Q: The target is an HPF/RaiA family ribosome-associated protein from Verrucomicrobiaceae: MKTTINCTKHLDSEHTSVWETTRELIERKHEHLRHLHPDLNKAELHLRAFSRQSEVHLLVHDSRHRLIEAHASASNLDKSISLAFKRAEVQLAKPKHLQNR

The starting binder is a nanobody, numbered sequentially along its chain: QVQLVESGGGLVQAGGSLRLSCAASGSTLSNSVVGWYRQAPGKQRELVAVISSGDNTGYADSVEGRSTISSDNAKNTVYLQLSSLKPEDTAVYYCNAETSRSRFSSDIEDYWGQGTQVTVSS

Computed backbone of the complex, before any changes:
Amino acid sequence: MKTTINCTKHLDSEHTSVWETTRELIERKHEHLRHLHPDLNKAELHLRAFSRQSEVHLLVHDSRHRLIEAHASASNLDKSISLAFKRAEVQLAKPKHLQNR
Amino acid sequence: QVQLVESGGGLVQAGGSLRLSCAASGSTLSNSVVGWYRQAPGKQRELVAVISSGDNTGYADSVEGRSTISSDNAKNTVYLQLSSLKPEDTAVYYCNAETSRSRFSSDIEDYWGQGTQVTVSS
Repeated sequence: MKTTINCTKHLDSEHTSVWETTRELIERKHEHLRHLHPDLNKAELHLRAFSRQSEVHLLVHDSRHRLIEAHASASNLDKSISLAFKRAEVQLAKPKHLQNR
Repeated sequence: QVQLVESGGGLVQAGGSLRLSCAASGSTLSNSVVGWYRQAPGKQRELVAVISSGDNTGYADSVEGRSTISSDNAKNTVYLQLSSLKPEDTAVYYCNAETSRSRFSSDIEDYWGQGTQVTVSS
């Protein structure tokens, strides 16, 4: 069953005009995380982008109700999204003691 | 065409250090989100470090405190310095770059290097 990421956005008109392409990027990043970590159950993404400023806050929950948070800011919204998802990915990386198994 | 080339791998004793390099051509890494991944035999590929624009970094727990990701924009190169190396750091290390085509585009292009082998002996 596919789990859709829930997005809350506050975007200027320029970023709003390309939202569908941005949403497709977000969906690809979310699918990447779920492929690597099938125990994730829901994700929330909060986006703010105006002019040359963007801010992204990603919240990801696992099946044990743990919360992973990642934030990113950049002048380019796509970079903020990419960085936030990679920051979440590094937090989800296998714990050191589990890598020895 | 965009190419990423990793280098700096090799055989090293436990406790040693290596600096891995990811040099790009055909694109500017300063506009990219660059990640270093590693994959040990029979293991899933894992992201170990990420850098974007200046000091926007992140590290996996497995390498935090023992690694530094950095960039040299003049050489269009991103580095991963690994120290206090352990046998479990043995893997092929890959550079990944996610590059926006323009500041008004929502498209990100995804590029990978060929990998560089790091082998840590006890």

Where does it sit?

A: On a mostly helical surface of the target, taking in Glu14 to Lys29 and Leu77 to Ala93, plus nearby strand and loop residues such as Ala74 and Asn76. The structures and binding outcomes here are all computational estimates, and none has been measured.

Q: How does p.Ser52Lys/p.Ser106Tyr fare? Ser52 in CDR2 rests against target Leu83, while Ser106 in CDR3 contacts target Thr21 and Thr22 and hydrogen-bonds to Asp78 through its backbone.

A: It is a much poorer predicted binder, with no reliable placement on the target. Lysine may be repelled by target Lys79, or tyrosine may be too bulky.

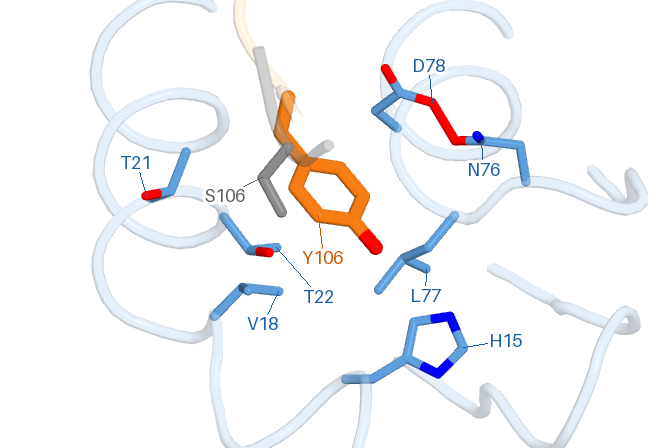
The p.Ser106Tyr substitution near Thr21, Thr22 and Asp78, with the old side chain gray, the new one orange and target residues blue. Dashes in these pictures mark polar contacts in a single prediction; the discussion ignores those that don't recur across predictions.

Q: And p.Asn31Asp/p.Ser106Gly, changing that same serine along with a CDR1 residue that grazes target Lys79?

A: A predicted gain, making this the running best. Asp31 still only grazes Lys79. The Gly106 backbone bonds to target Arg28 as well as Asp78, though binder Tyr37 loses target Glu89. Glycine may let the loop settle closer, but the added negative charge could also help.

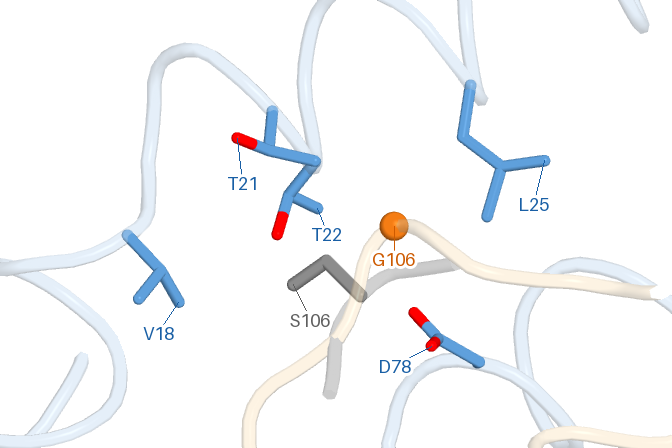
The p.Ser106Gly substitution among target Thr21, Thr22, Leu25 and Asp78.

Q: What about p.Ser52Arg/p.Phe104Met? Ser52 lies against target Leu83, and Phe104 in CDR3 against target Val18.

A: The design is expected to be a far weaker binder, and its position is uncertain. Both positive replacements at 52 fare badly, suggesting little tolerance for a long cation there, although neither comes alone.

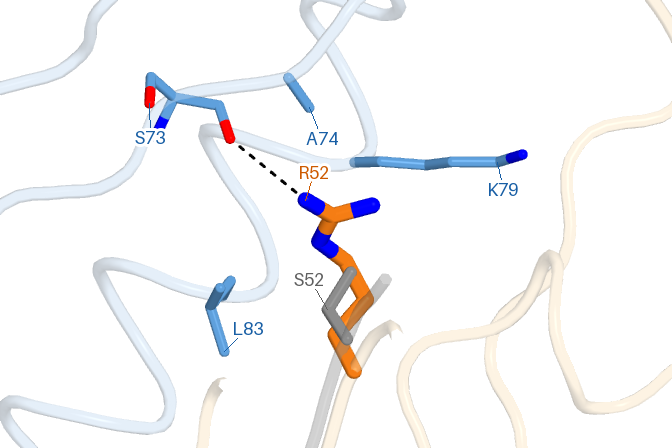
The p.Ser52Arg substitution beside target Lys79 and Leu83.

Q: In p.Asn56Leu/p.Glu98Ile, CDR2's Asn56 contacts target Leu83. CDR3's Glu98 forms salt bridges with target Lys29 and Lys86 and a hydrogen bond with Ser82. What follows?

A: A large predicted loss, without a dependable model of the complex. Isoleucine cannot pair with the lysines, which is the likelier cause.

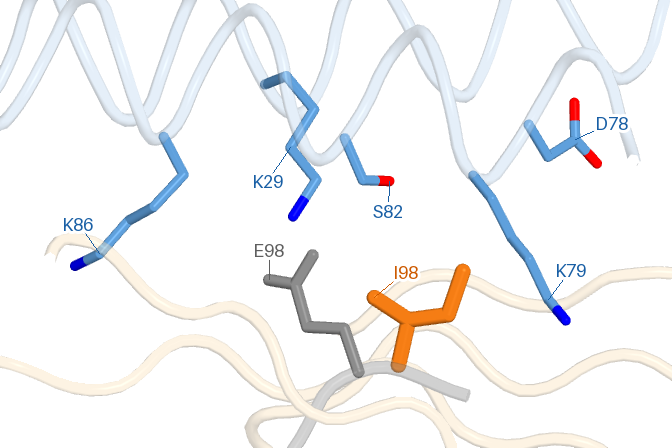
The p.Glu98Ile substitution with target Lys29, Ser82 and Lys86.

Q: Ser105 in CDR3 hydrogen-bonds to target Asp78. What does p.Ser105Gly do?

A: It gives a better predicted binder and becomes the running best. Gly105 only brushes the target, but binder Ser100 now lies against Asp78, the Ser102 backbone bonds to target Asn76, and binder Asp61 pairs with target Lys94. Glycine's freedom probably lets neighboring residues fit better, outweighing the lost bond.

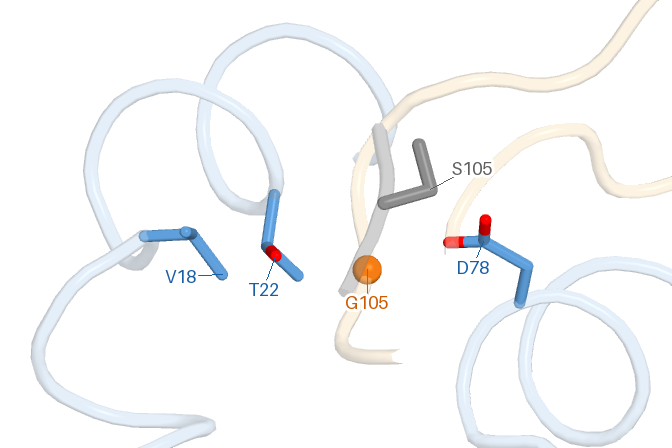
The p.Ser105Gly substitution near target Val18, Thr22 and Asp78.

Q: How about p.Val33Ile/p.Val50Glu? Val33 in CDR1 nestles among target Lys79, Ser82, Leu83 and Lys86, and Val50 in CDR2 meets Leu83 and Lys86.

A: This is a far poorer predicted binder, with no trustworthy placement. Isoleucine may overfill a snug space while glutamate puts charge against a hydrophobic leucine.

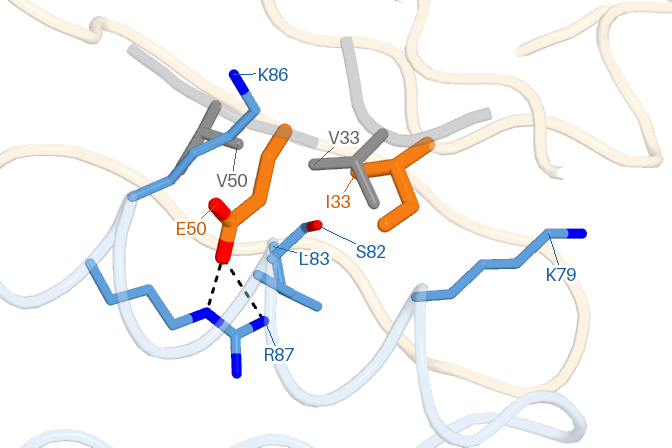
The p.Val33Ile/p.Val50Glu substitutions facing target Lys79, Leu83 and Lys86.

Q: And p.Val50Glu/p.Ser53Glu, where the second change replaces a CDR2 serine bonded to target Lys79?

A: It is expected to be a weaker binder. Glu50 forms a salt bridge with target Arg87, and Glu53 forms one with Lys79 while bonding to target Ser75. However, the contacts of Val50 and binder Asn56 with Leu83 disappear. The new charge pairs seem not to repay the lost packing.

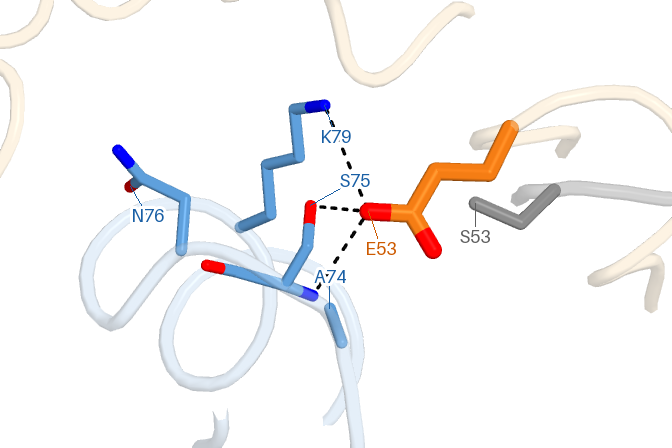
The p.Ser53Glu substitution beside target Ala74, Ser75 and Lys79.

Q: What comes of p.Thr57Val/p.Ser100Tyr? The backbone of CDR2's Thr57 bonds to target Arg87, and CDR3's Ser100 bonds to target Asn76 and Asp78.

A: The predicted loss is large. Val57 hardly reaches Arg87. Tyr100 spreads across Asp78, Lys79 and Ser82, bonding to the last, while binder Val33 loses Ser82 and binder Ser30 loses Lys79. The ring may be crowding out its neighbors.

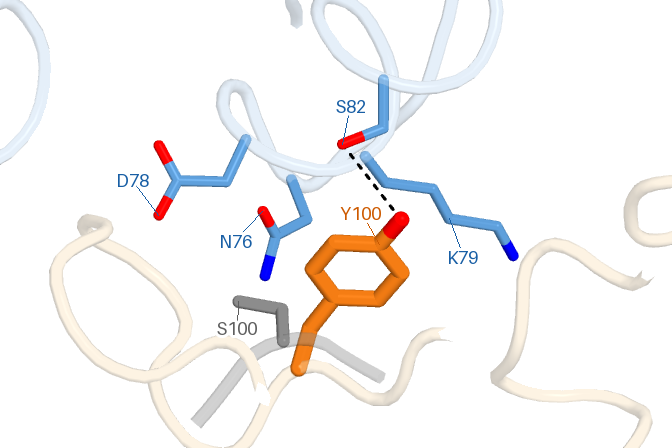
The p.Ser100Tyr substitution with target Asp78, Lys79 and Ser82.

Q: Gly105 skims target Val18, Thr21, Thr22 and Asp78. How does p.Gly105Leu compare?

A: It is a poorer predicted binder. Leucine makes only faint contact, while binder Ser100 loses Asp78 and Ser102 loses Asn76. A side chain here apparently disturbs the loop shape that glycine allows.

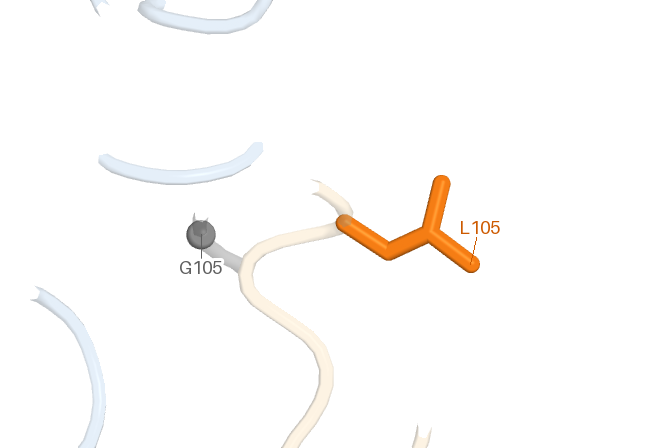
The p.Gly105Leu substitution, with the old binder laid onto the new pose and no target residue close enough to draw.

Q: What of p.Gly106Ile/p.Ile108Val? The Gly106 backbone bonds to target Asp78, and Ile108 in CDR3 sits against target Leu25 and Asp78.

A: A predicted loss. Val108 keeps both partners, but Ile106 trades the backbone bond for contact with target Thr21, and binder Ser100 and Ser102 lose their bonds to Asn76. Branching at 106 may distort the loop, though the smaller valine could contribute.

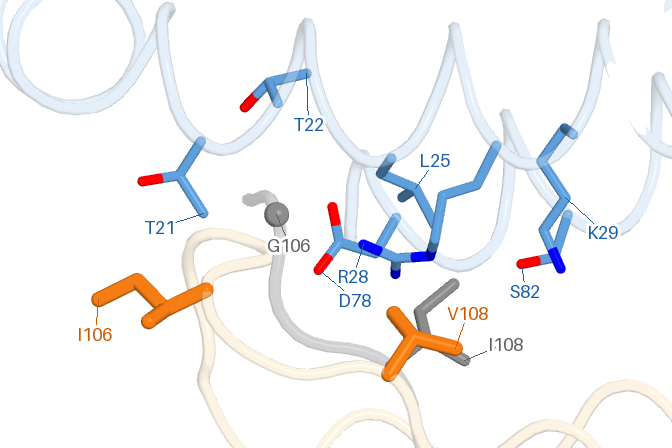
The p.Gly106Ile/p.Ile108Val substitutions near target Thr21, Leu25 and Asp78.

Q: In p.Tyr59His/p.Gly105Asp, both old residues touch lightly: CDR2's Tyr59 at target Val90, and Gly105 around Asp78. What is the result?

A: The design is expected to be a much weaker binder. Both replacements remain marginal, and binder Ser100 loses Asn76 and Asp78. Aspartate probably removes useful flexibility and may also repel Asp78; histidine's share is unclear.

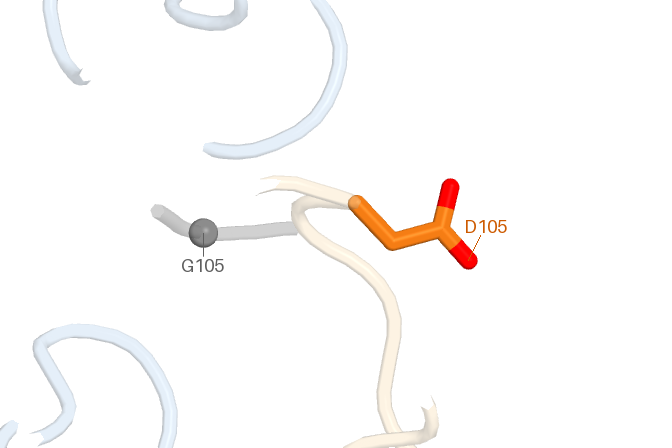
The p.Gly105Asp substitution, with the old binder laid onto the new pose and no target residue near enough to show.

Q: Ser102 in CDR3 bonds to target Asp78 and, through its backbone, to Asn76. What happens with p.Ser102Pro?

A: That makes a poorer predicted binder. Proline has no lasting contact, and binder Ser100 and Gly106 lose their bonds to Asp78, although binder Arg101 gains bonds to target Thr21, Thr22 and Asp78. Lacking a hydroxyl and an amide hydrogen, proline likely forces a less suitable arrangement.

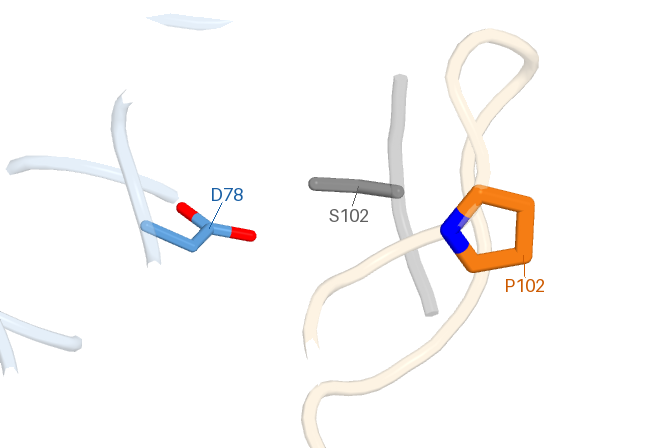
The p.Ser102Pro substitution beside target Asp78.

Q: And p.Ser102Ile/p.Arg103Thr, changing that serine and a neighbor that grazes target Asn76?

A: The outcome is a large predicted loss. Ile102 merely brushes Asn76 and Asp78, and Thr103 finds no stable partner. As with proline, the missing serine bonds may matter, but the contacts don't explain why this loss is larger.

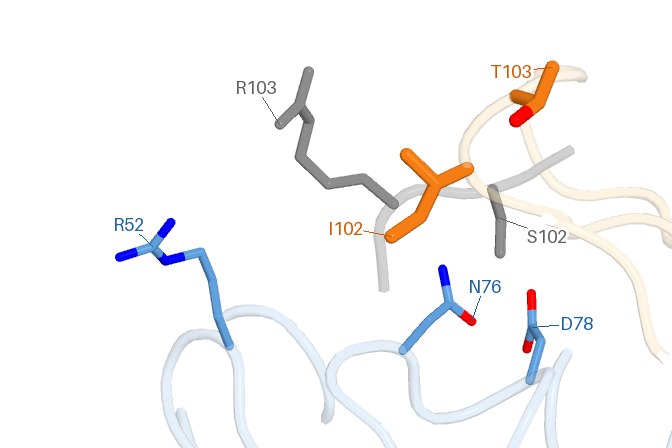
The p.Ser102Ile/p.Arg103Thr substitutions with target Arg52, Asn76 and Asp78.

Q: How does p.Thr57Gln/p.Ser100Thr do, given Thr57's backbone bond to target Arg87 and Ser100's bonds to target Asn76 and Asp78?

A: It is expected to be a weaker binder. Gln57 keeps the backbone bond. Thr100 touches both partners without bonding to them, and binder Ser102 loses its bond to Asp78. The extra methyl may upset the polar network without enough packing in return.

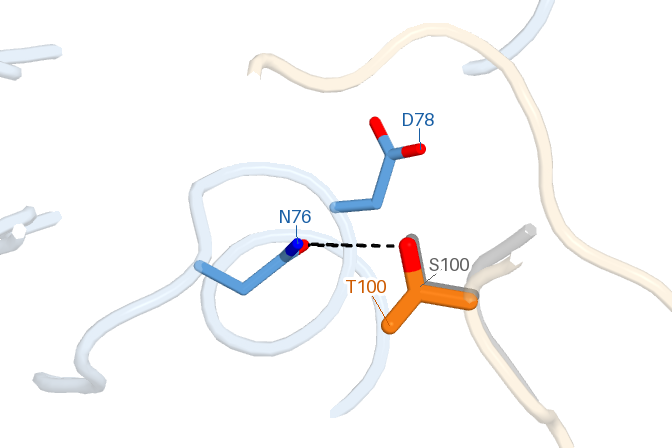
The p.Ser100Thr substitution near target Asn76 and Asp78.

Q: Asn96, at the base of CDR3, hydrogen-bonds to target Lys86. What about p.Asn96Gln?

A: Predicted binding is about the same, and the running best stays. The longer amide keeps the bond. Binder Asp61 loses target Lys94, suggesting that this salt bridge counts for little.

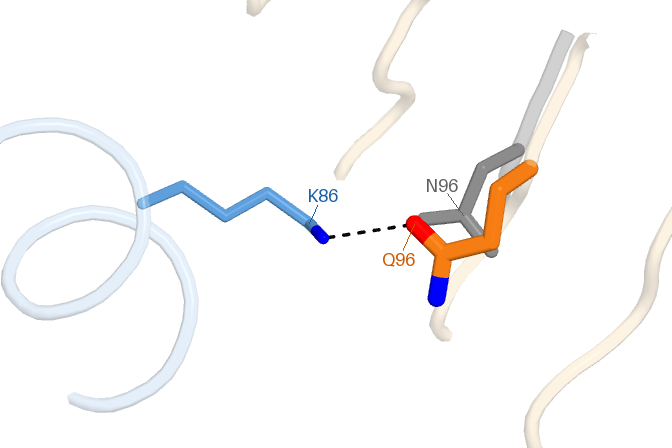
The p.Asn96Gln substitution beside target Lys86.

Q: And p.Thr57Tyr/p.Glu98Thr? Thr57 holds target Arg87, while Glu98 links target Lys29, Ser82 and Lys86.

A: A far poorer predicted binder, which cannot be placed with confidence. Threonine is polar but short and uncharged, so it probably cannot replace glutamate between the lysines. Tyrosine's bulk may add to the loss.

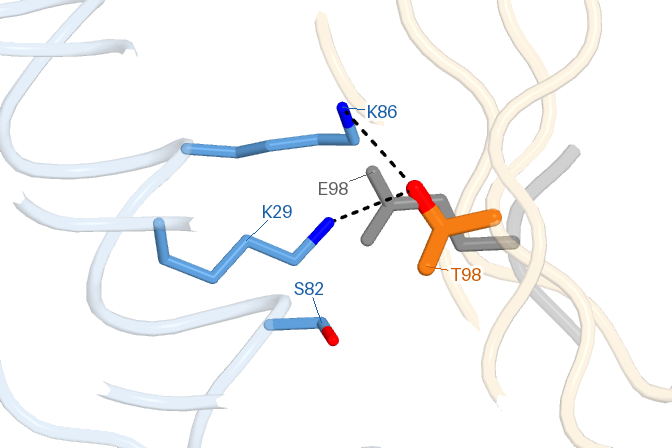
The p.Glu98Thr substitution facing target Lys29, Ser82 and Lys86.

Q: What does p.Asn56Gly/p.Ser100Pro give? Asn56 leans on target Leu83, and Ser100 bonds to target Asn76 and Asp78.

A: A predicted gain, and the new running best. Pro100 fits against Asn76, Asp78 and Lys79, while Gly56 makes only slight contact. Binder Asp55 now meets target Ala74 and forms a salt bridge with Lys79, whose hydrogen bond passes from binder Ser53 to Ser52. Glycine may let CDR2 turn while proline steadies CDR3, but their contributions cannot be separated.

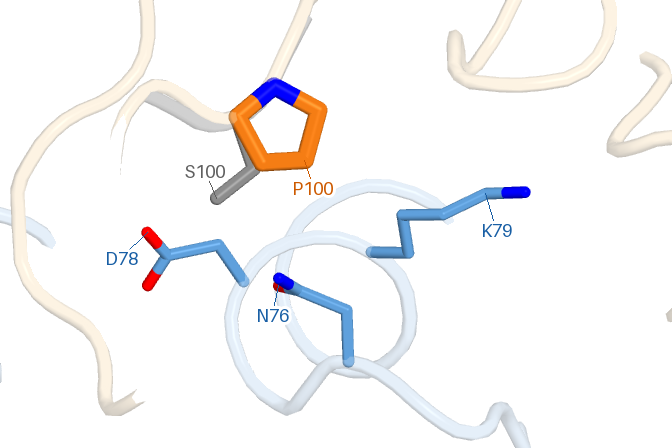
The p.Ser100Pro substitution against target Asn76, Asp78 and Lys79.

Q: How about p.Asp55Thr/p.Gly105His, with Asp55 paired to target Lys79 and Gly105 skimming the surface near target Val18?

A: It is a poorer predicted binder. Thr55 contacts Leu83 but has no salt bridge. His105 reaches target His15 and Val18, while binder Phe104 loses His15 and Ser102 loses Asn76. Either the missing charge or a disturbed loop could be responsible.

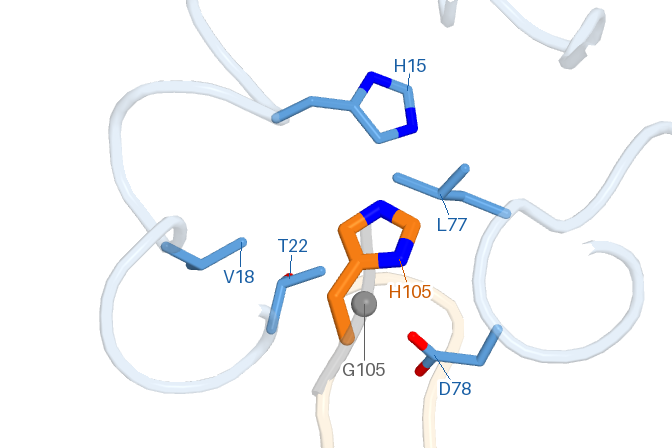
The p.Gly105His substitution near target His15, Val18 and Asp78.

Q: And p.Glu98Leu/p.Phe104Thr? Glu98 bridges target Lys29 and Lys86, and Phe104 now lies against target Glu14 and His15.

A: A large predicted loss, with no credible bound arrangement. Every design lacking Glu98 ends this way, which points to its charge, though each carries another substitution, here the removal of an aromatic ring.

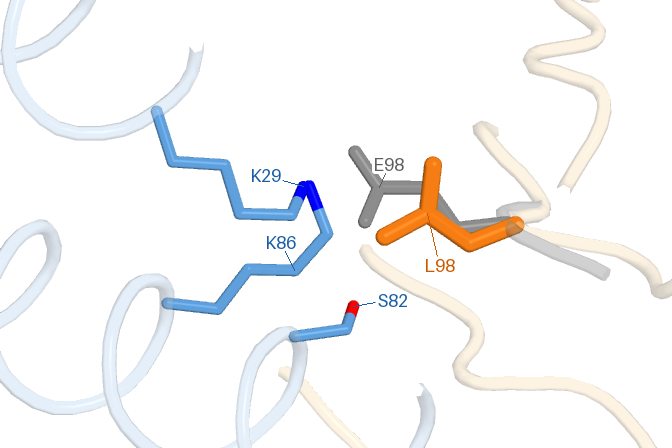
The p.Glu98Leu substitution with target Lys29, Ser82 and Lys86, the variant laid onto the earlier design's pose.

Q: Which design is best overall?

A: The one carrying p.Asn31Asp/p.Asn56Gly/p.Ser100Pro/p.Ser105Gly/p.Ser106Gly: QVQLVESGGGLVQAGGSLRLSCAASGSTLSDSVVGWYRQAPGKQRELVAVISSGDGTGYADSVEGRSTISSDNAKNTVYLQLSSLKPEDTAVYYCNAETPRSRFGGDIEDYWGQGTQVTVSS

It is expected to be a much stronger binder than the starting nanobody, and its interface is modelled with confidence.

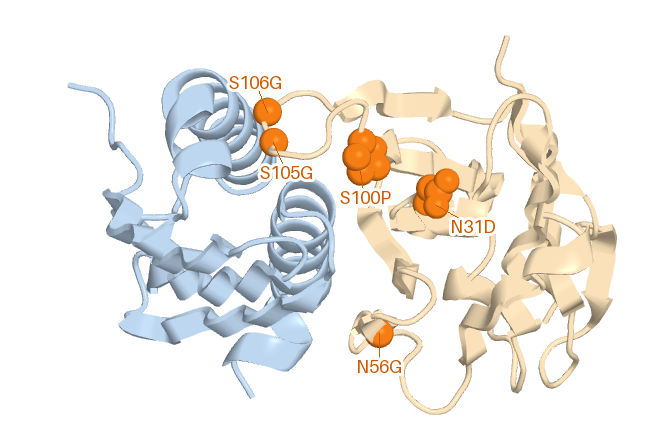
The whole final complex, with the target pale blue, the binder pale orange and side chains that differ from the start as orange spheres.

Q: What does this target want from a binder?

A: The predictions favor acidic and polar partners for its lysines: Glu98 between target Lys29 and Lys86, Tyr37 and an amide at 96 for Lys86, and Asp55 and Ser52 for Lys79. Compact hydrophobic residues, Val33 and Val50, cover target Leu83, while Leu47 meets target Val90 and Ile108 meets target Leu25.

Around target Asn76 and Asp78, they favor a close-fitting CDR3 that makes backbone hydrogen bonds, with proline at 100, serine at 102 and glycines at 105 and 106. Glycine at 56 accompanies the added CDR2 contacts. The cases for Gly105 and Ser102 are clearest, since those positions are changed alone.

They argue against removing the charge at 98, putting long positive side chains at 52 or an acid at 50, and adding bulk at 105 or 106. On this surface, a new contact is seldom worth displacing those the neighboring residues already make.